The starting design is an 88-residue helical minibinder that lays its first helix across its target, barrier-to-autointegration factor-like protein. Every structure and verdict here comes from computation, not from measurement.

The target: MEFRGSVTNEFSKGKEYYEAETMTNTSQKHKNFVGEPMKEKSVKELAGIGIVLGGRLEEKGFLKAKDVLGQFLLLKQDRDSFKNWLHQVCFARNKQSEDCYRCLREWCDSFI

The starting binder: MKEVIKEIRENFEILMEAFIEMLARENGLSKEQVKALYKIEKKHIRKAVEKAEKYAKNSEDIKKIFKKEKLKFFEDLQKEFEKFAKKQ

Predicted structure:
């Protein structure tokens, strides 16, 4: 409990800052991704997919955003199926997988 | 107008290729089977571009034409893929 008092305060500040920065970064990544052609972009350019999740995707053979797009299409663009797959393949949490889903959904709707 | 069609065409190609490549990867499709799927891609690119060049008056018309052709692509691709299952 006493250990939690000190460490929790610094951990909570770091967590709050990380979450705020991640949400801002993800919103900008979303706009950047859907506003231009996908081309050969890395999986790390997908909203919700940072260095850690991106590395795990790369280890499983999903190097480019279009590889994840392919899986999204194979799952018939179903939100829950895609989010579950993303959790299984790279341990994406609910917010991360939701951001990635919306990014791909909007890209498909905006350009196709 | 040409530049808008080119940009949308490129994204249409990416979408169709991403689907074909993942379908092939997940089902172990042969080179001949993949080639058949890419023929369907080429058909729908040609149709979408021709319709857009002939009928589209703005970027929204182009998007609507390509969205409609996307649906036809998935229908045709599914039919062709089902032929592979029957032969196996």
């Amino acid at each position: 409990m006493e250990f939690r008092g000190s460490v929790t305060n610094e951990f909570s500040k770091g967590k709050e800052y990380y979450e705020a920065e991640t949400m801002t970064n993800t919103s900008q990544k979303h706009k950047n991704f859907v506003g231009e052609p996908m081309k050969e972009k890395s999986v790390k350019e997908l909203a919700g997919i940072g260095i850690v999740l991106g590395g795990r995707l790369e280890e499983k053979g999903f190097l480019k955003a279009k590889d994840v797009l392919g899986q999204f299409l194979l799952l018939k663009q179903d939100r829950d199926s895609f989010k579950n797959w993303l959790h299984q393949v790279c341990f994406a949490r609910n917010k991360q997988s939701e951001d990635c889903y919306r990014c791909l959904r909007e890209w498909c709707d905006s350009f196709i | 107008m040409k530049e808008v069609i080119k940009e949308i065409r490129e994204n249409f190609e990416i979408l169709m290729e991403a689907f074909i490549e993942m379908l092939a990867r997940e089902n172990g499709l042969s080179k001949e089977q993949v080639k058949a799927l890419y023929k369907i891609e080429k058909k729908h690119i040609r149709k979408a571009v021709e319709k857009a060049e002939k009928y589209a008056k703005n970027s929204e018309d182009i998007k609507k034409i390509f969205k409609k052709e996307k649906l036809k692509f998935f229908e045709d691709l599914q039919k062709e893929f089902e032929k592979f299952a029957k032969k196996q």

Early in helix 1, the binder's Glu7 and Asn11 meet target Pro37 and Phe111. In the middle, binder Ile14 rests against target Met38, Lys39 and Trp107, while binder Leu15, Ala18, Phe19, Met22 and Leu23 cover a greasy stretch around target Leu69, Gly70, Leu73 and Leu74. From helix 3, the binder's Lys67 and Lys70 reach the target's last residue, Ile112. Each trial mutates the working design, meaning the best one so far.

Is the variant with A18L and F74L better, worse or the same for binding? Far worse, the prediction says. Binder Ala18 sits against target Lys66 and Leu69, while binder Phe74 only grazes target Leu73. The variant cannot be placed reliably on the target. Leucine may be too bulky at 18, though the two mutations are not separated.

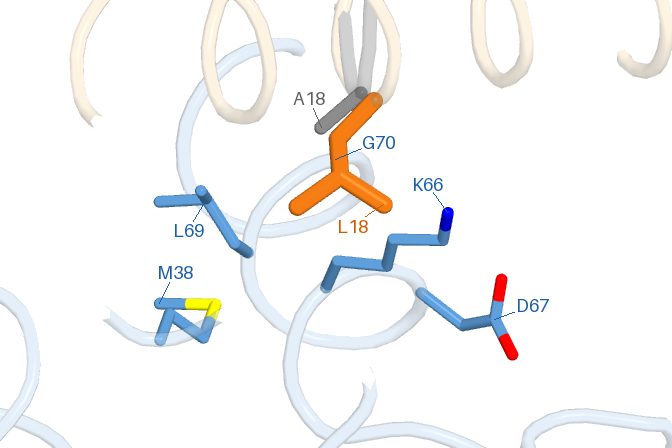
A18L laid onto the earlier design's pose, with the old side chain gray, the new one orange and target residues, including Lys66 and Leu69, blue. In every panel, a dashed line is a polar contact in that particular model; some don't hold up in repeat predictions, and the text doesn't count them.

How does K67R fare against the working design? It is predicted to fare better. Binder Lys67 lies against target Ile112 and hydrogen-bonds to the backbone of target Asp109. Arginine keeps both contacts and adds a bond to the Ile112 backbone, probably because its broad tip offers more hydrogen-bond donors. K67R is carried forward.

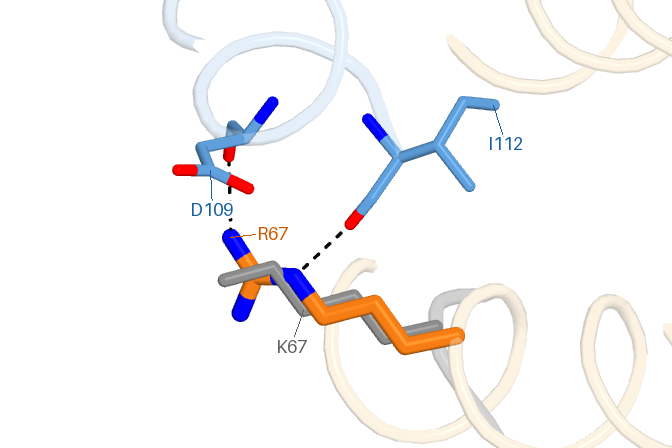
K67R beside target Asp109 and Ile112.

What is the verdict on F19V with M22H: a help, a hindrance or neither? A large hindrance, as modelled. Binder Phe19 covers target Leu73 and Leu74, and binder Met22 touches target Phe62, Asp67 and Gly70. After the swap, no dependable bound arrangement emerges. Valine may fall short of the leucines, or polar histidine may fit poorly over the glycine.

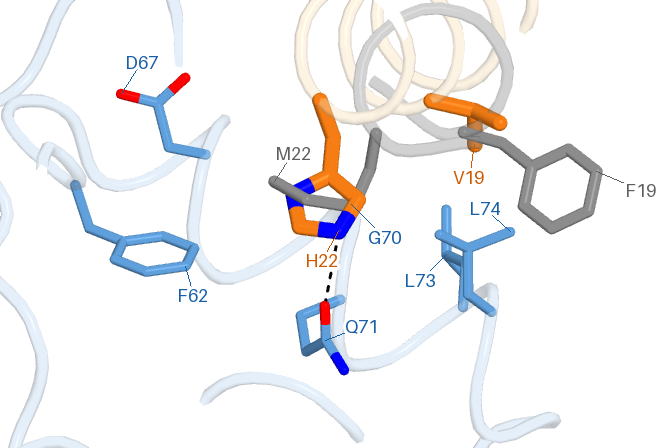
M22H and F19V near target Phe62, Gly70, Leu73 and Leu74.

What should we expect E26V with R67V to do to binding strength? Probably weaken it a great deal, by the computed result. Binder Val26 touches target Leu74 as the glutamate does. Binder Val67 still meets target Ile112 but cannot make arginine's backbone bonds. Both mutations put a greasy, beta-branched residue (one that forks next to the backbone) into a helix, and either could be costly.

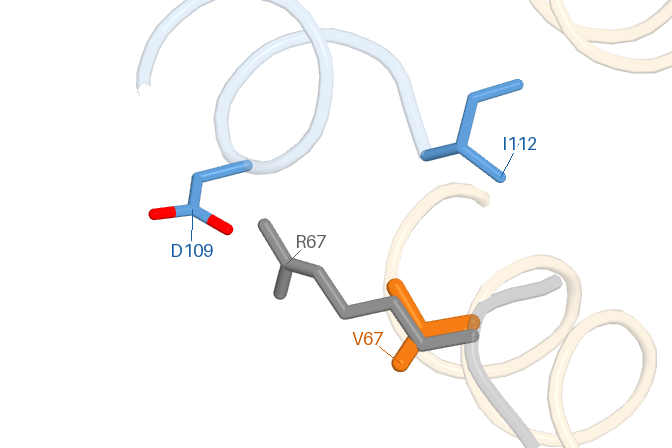
R67V beside target Asp109 and Ile112.

Does the L15I variant hold the target more tightly? Seemingly not; its predicted grip loosens sharply. Binder Leu15 nestles against target Leu73 and Ile112. Isoleucine touches both and adds target Trp107, but binder Arg67 loses its bond to target Asp109. Moving the branch point may nudge the way the binder sits.

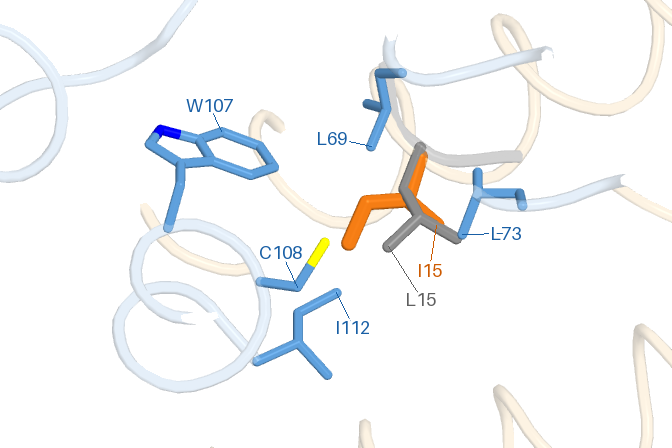
L15I among target Leu73, Trp107 and Ile112.

Does F19L with M22A help or hurt? It helps, in the model. Binder Leu19 keeps phenylalanine's contacts with target Leu73 and Leu74. Binder Ala22 retains only target Gly70 of methionine's partners, and binder Arg25 loses a bond to the backbone of target Gly61. Smaller side chains may let the helices settle together despite those losses. Both mutations join the working design.

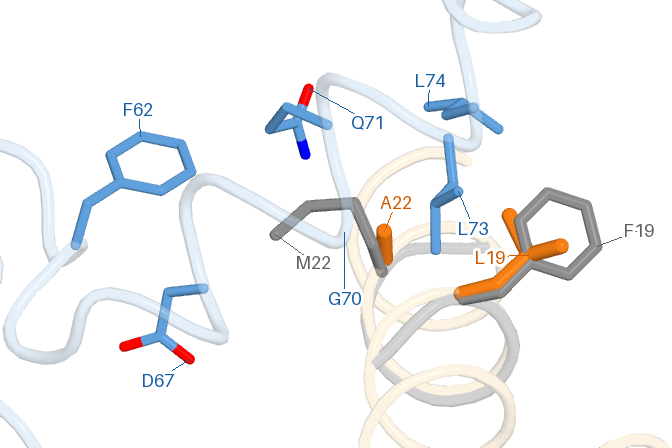
M22A and F19L facing target Gly70, Leu73 and Leu74.

Is the variant with I8R and I14L better, worse or the same? Better, by prediction. Binder Ile8 hardly reaches the target, whereas Arg8 lies against target Phe111 and hydrogen-bonds to the backbone of Ser110, Phe111 and Ile112. Arginine plausibly suits the exposed carbonyls where that target helix ends. Binder Leu14 keeps target Met38 and Lys39 and adds Lys66.

Elsewhere, binder Arg25 gains target Phe62, binder Phe12 leaves target Ile112, and binder Lys63 loses its bond to target Ser110. Neither mutation can be credited alone, and both are kept.

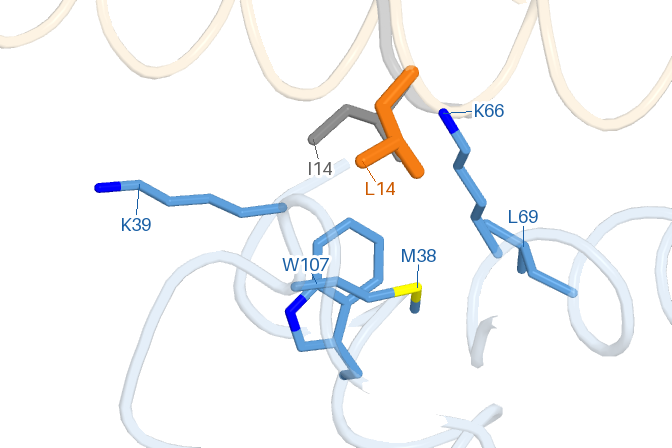
I14L near target Met38, Lys39 and Lys66.

How does E26T with Q78G fare? About equally, the model suggests. Binder Glu26 now hydrogen-bonds to target Gln71 and touches target Leu74; threonine keeps only the latter contact. Binder position 78 has no lasting contact before or after. The working design stays as it is.

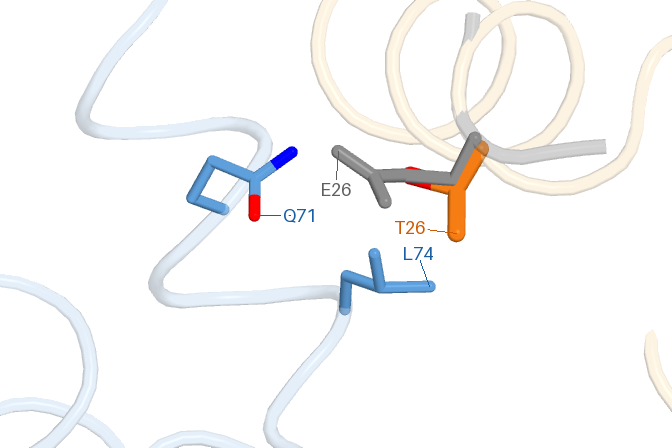
E26T beside target Gln71 and Leu74.

Is V4I with E26T a help, a hindrance or neither? Neither, really, for predicted binding. Binder position 4 engages the target with neither side chain, and binder Thr26 again keeps target Leu74 while giving up Gln71. The pair is not adopted.

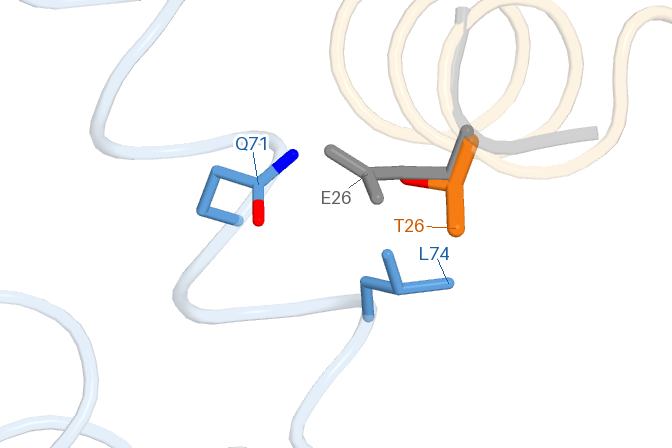
E26T with target Gln71 and Leu74.

What might L15I with A85L do to binding strength? Probably weaken it, according to the prediction. Binder Ile15 keeps target Ile112 but trades Leu73 for Trp107, while binder Ala22 picks up target Leu74. Binder position 85 makes no steady contact either way, so suspicion falls on position 15.

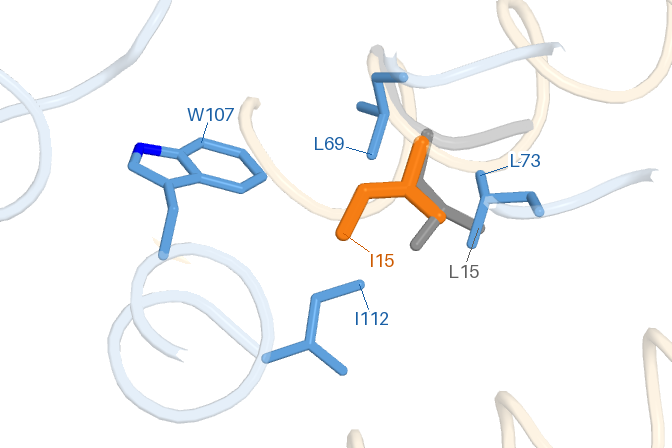
L15I near target Leu73, Trp107 and Ile112.

Does E26T alone hold the target more tightly? Seemingly not; its modelled grip stays similar. The bond to target Gln71 goes and the contact with target Leu74 remains, suggesting that this bond is worth little, perhaps because water can replace it. The binder keeps Glu26.

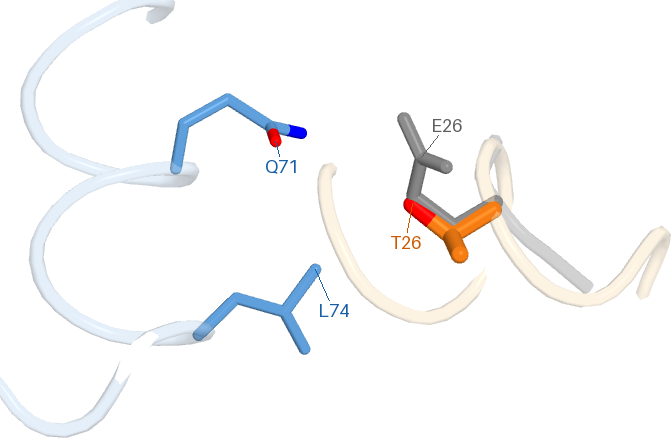
E26T facing target Gln71 and Leu74.

Does L15I alone help or hurt the current working design? It hurts, as computed. Binder residue 15 again shifts from target Leu73 to Trp107, and binder Ala22 gains target Leu74. The setback therefore needs no help from A85L. Since leucine and isoleucine are the same size, shape is the likely issue.

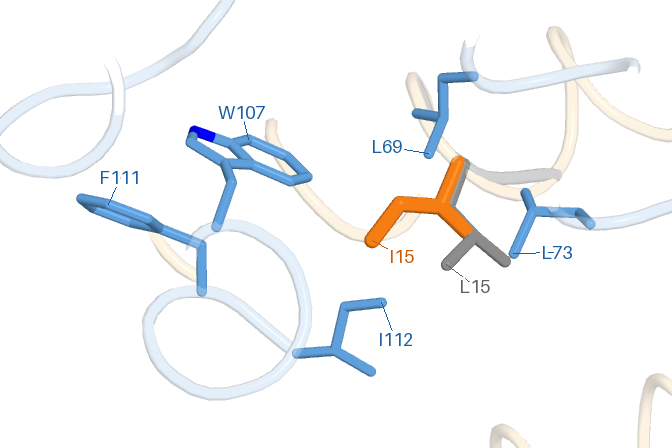
L15I with target Leu73, Trp107, Phe111 and Ile112.

Is the variant with A18Q and L19F better, worse or the same? It is predicted to be far worse. Binder Gln18 touches target Lys66 in place of alanine's partner, Leu69, while binder Phe19 keeps target Leu73 and Leu74. Binder Ala22 gains target Leu74, but binder Arg25, Glu26 and Arg67 each lose a contact. Added bulk mid-helix may be levering the binder out of position.

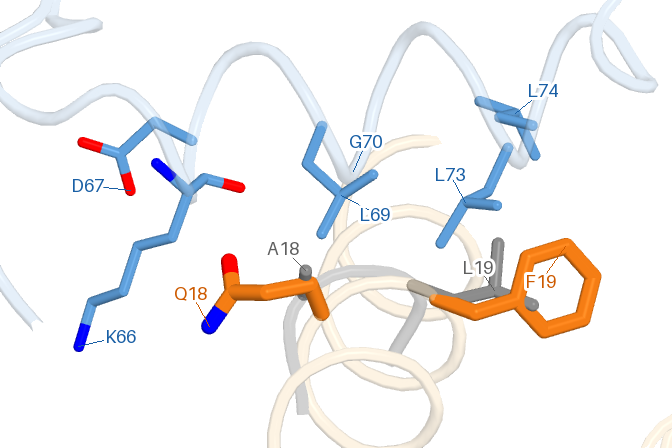
L19F and A18Q near target Lys66, Leu69, Leu73 and Leu74.

How does L14H with L23F fare? Much worse, in the model. Binder Leu14 touches target Met38, Lys39 and Lys66, but histidine keeps only Lys39. Binder Phe23 meets target Leu74 as leucine does, and binder Arg67 loses its bond to target Asp109. A polar ring may match the methionine and the lysines' hydrocarbon stems poorly, though L23F could share the blame.

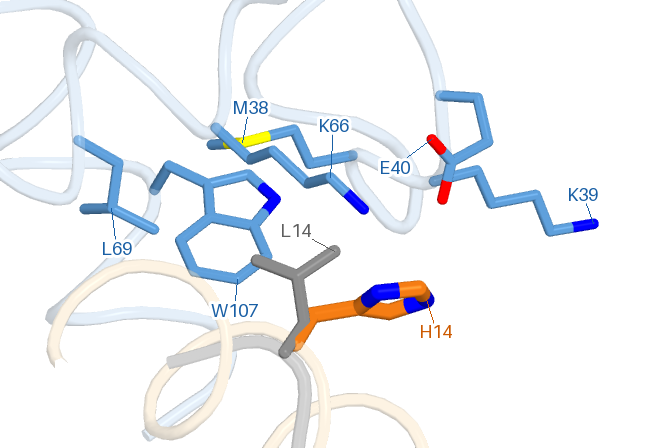
L14H among target Met38, Lys39 and Lys66.

What is the verdict on N11I with R67I? A hindrance to predicted binding. Binder Ile11 keeps target Phe111 but exchanges Trp107 for Pro37. Binder Ile67 loses arginine's bonds and only brushes target Ile112, to which binder Arg8 also loses its bond. New contacts from binder Lys70 to target Ile112 and from binder Glu26 to target Gln71 apparently fail to compensate.

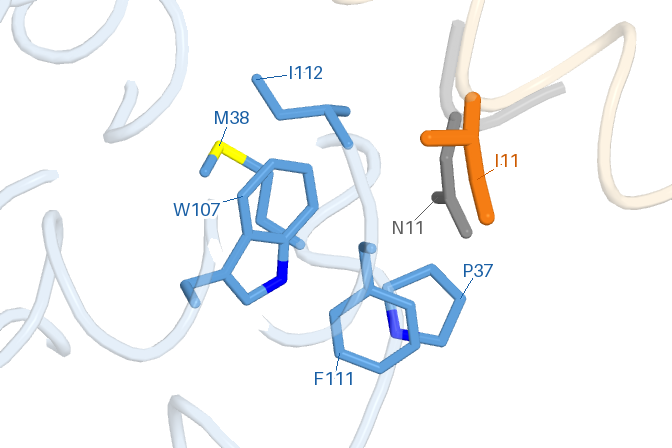
N11I near target Pro37, Trp107 and Phe111.

What would E7D with R67H do to binding strength, if anything? Probably nothing, the prediction indicates. Binder Asp7 lets go of target Pro37, and binder His67 keeps none of arginine's contacts with target Asp109 and Ile112. The contacts do not explain this tolerance, but it suggests that losing Arg67's bonds cannot alone account for the valine and isoleucine results. Neither mutation is kept.

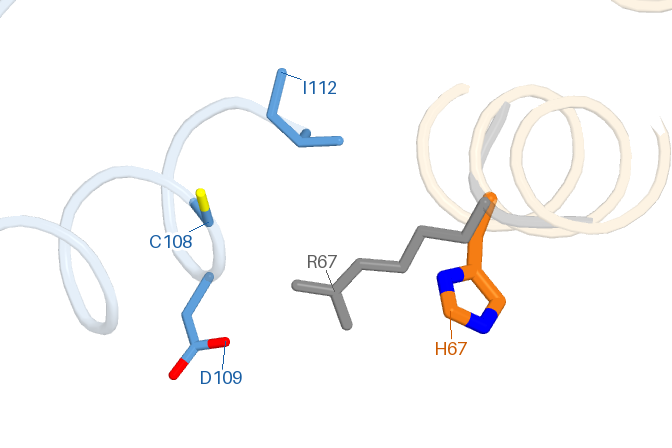
R67H beside target Cys108, Asp109 and Ile112.

Does the M16S variant hold on more tightly? Seemingly not; its computed grip loosens. Neither methionine nor serine at binder position 16 has a steady target partner, so the interface offers no explanation. Small, polar serine may weaken the helix or the binder's internal packing.

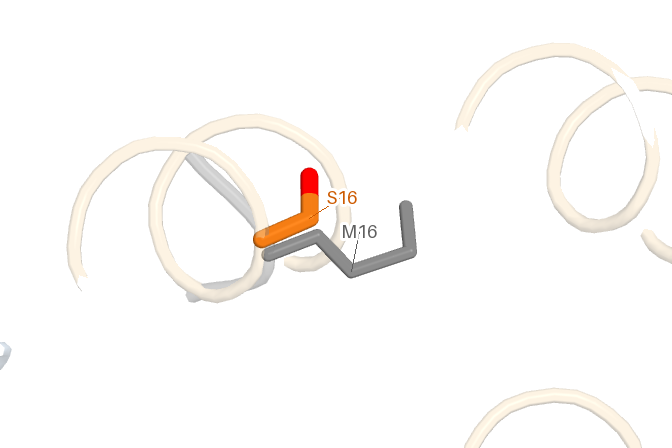
M16S, with no target residue close enough to be drawn.

Does R8P with L14W help or hurt? It hurts badly, by prediction. Binder Trp14 keeps leucine's partners, adds target Leu69 and Trp107, and hydrogen-bonds to target Glu40 and the Lys39 backbone. But binder Pro8 loses all of arginine's contacts, binder Asn11 leaves target Trp107 and Phe111, and binder Ala18 leaves target Leu69. Proline may distort the helix, tryptophan may crowd out its neighbours, or both.

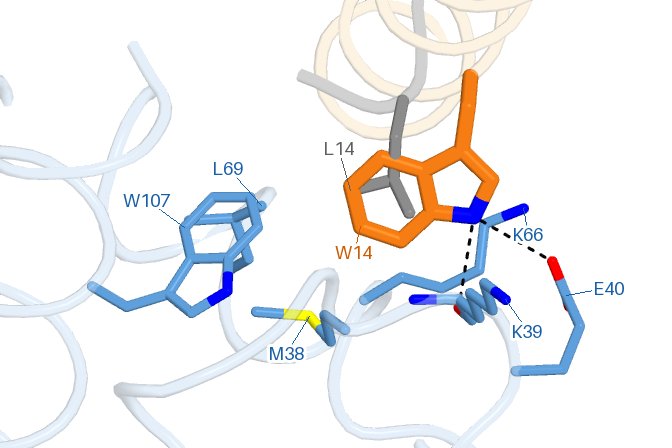
L14W among target Met38, Lys39, Glu40, Leu69 and Trp107.

Is the variant with L23M and K63R better, worse or the same? About the same, as modelled. Binder Met23 only skims target Leu74, where leucine rests against it. Binder Arg63 stays in glancing contact with target Asp109 and also brushes Ile112. Both positions seem peripheral, and the working design is unchanged.

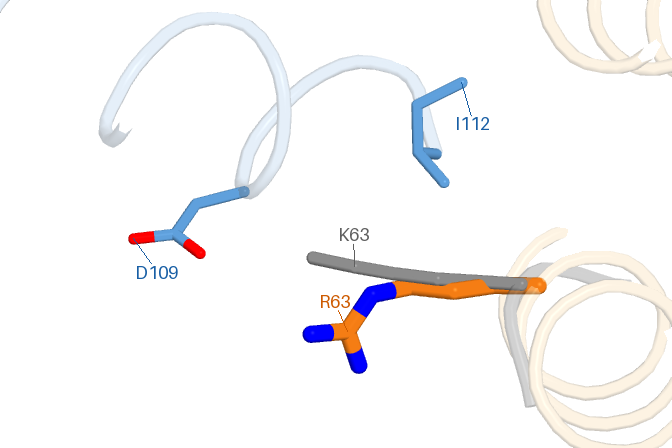
K63R near target Asp109 and Ile112.

The best design overall is the one reached in the seventh trial, carrying I8R, I14L, F19L, M22A and K67R. It is predicted to bind far better than the start, and its interface is modelled with confidence.

Its sequence: MKEVIKERRENFELLMEALIEALARENGLSKEQVKALYKIEKKHIRKAVEKAEKYAKNSEDIKKIFRKEKLKFFEDLQKEFEKFAKKQ

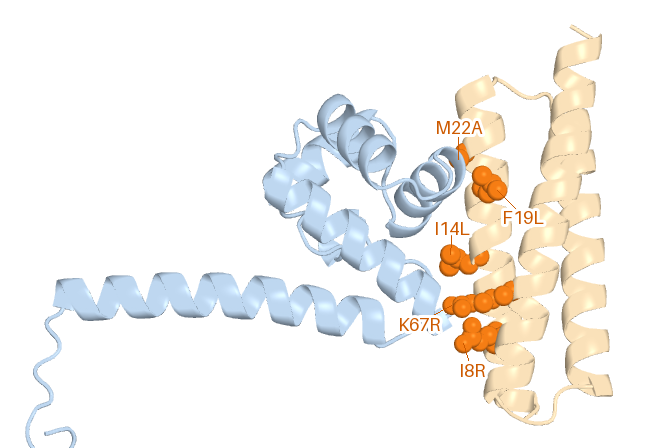
The final complex, with the target pale blue, the binder pale orange and the side chains that differ from the start as orange spheres.

For this target, the predictions favor a helix with a greasy face of modest bulk. That means binder Leu14 against target Met38, Lys39 and Lys66, binder Leu15 against target Leu73 and Ile112, and binder Leu19 across target Leu73 and Leu74. Small alanines at binder positions 18 and 22 sit over target Leu69 and Gly70. The case for Leu15 is the most direct, since the other preferences come from paired mutations.

Around that face, they favor polar side chains. Binder Arg8 bonds to the backbone at the target's C-terminus, binder Asn11 lies against target Trp107 and Phe111, and binder Glu17 forms a salt bridge with target Lys66. Arginine improves on lysine at binder position 67, although histidine is tolerated in a later design that has Arg8. Binder positions 7, 23, 26 and 63 also allow some change.

The predictions argue against isoleucine at binder position 15 and serine at 16. With less certainty, they also disfavor larger residues at 18, rings at 14, proline at 8, valine at 19 paired with histidine at 22, and greasy beta-branched residues at 11 or 67. What they appear to reward is a well-seated helix, which extra contacts alone do not guarantee.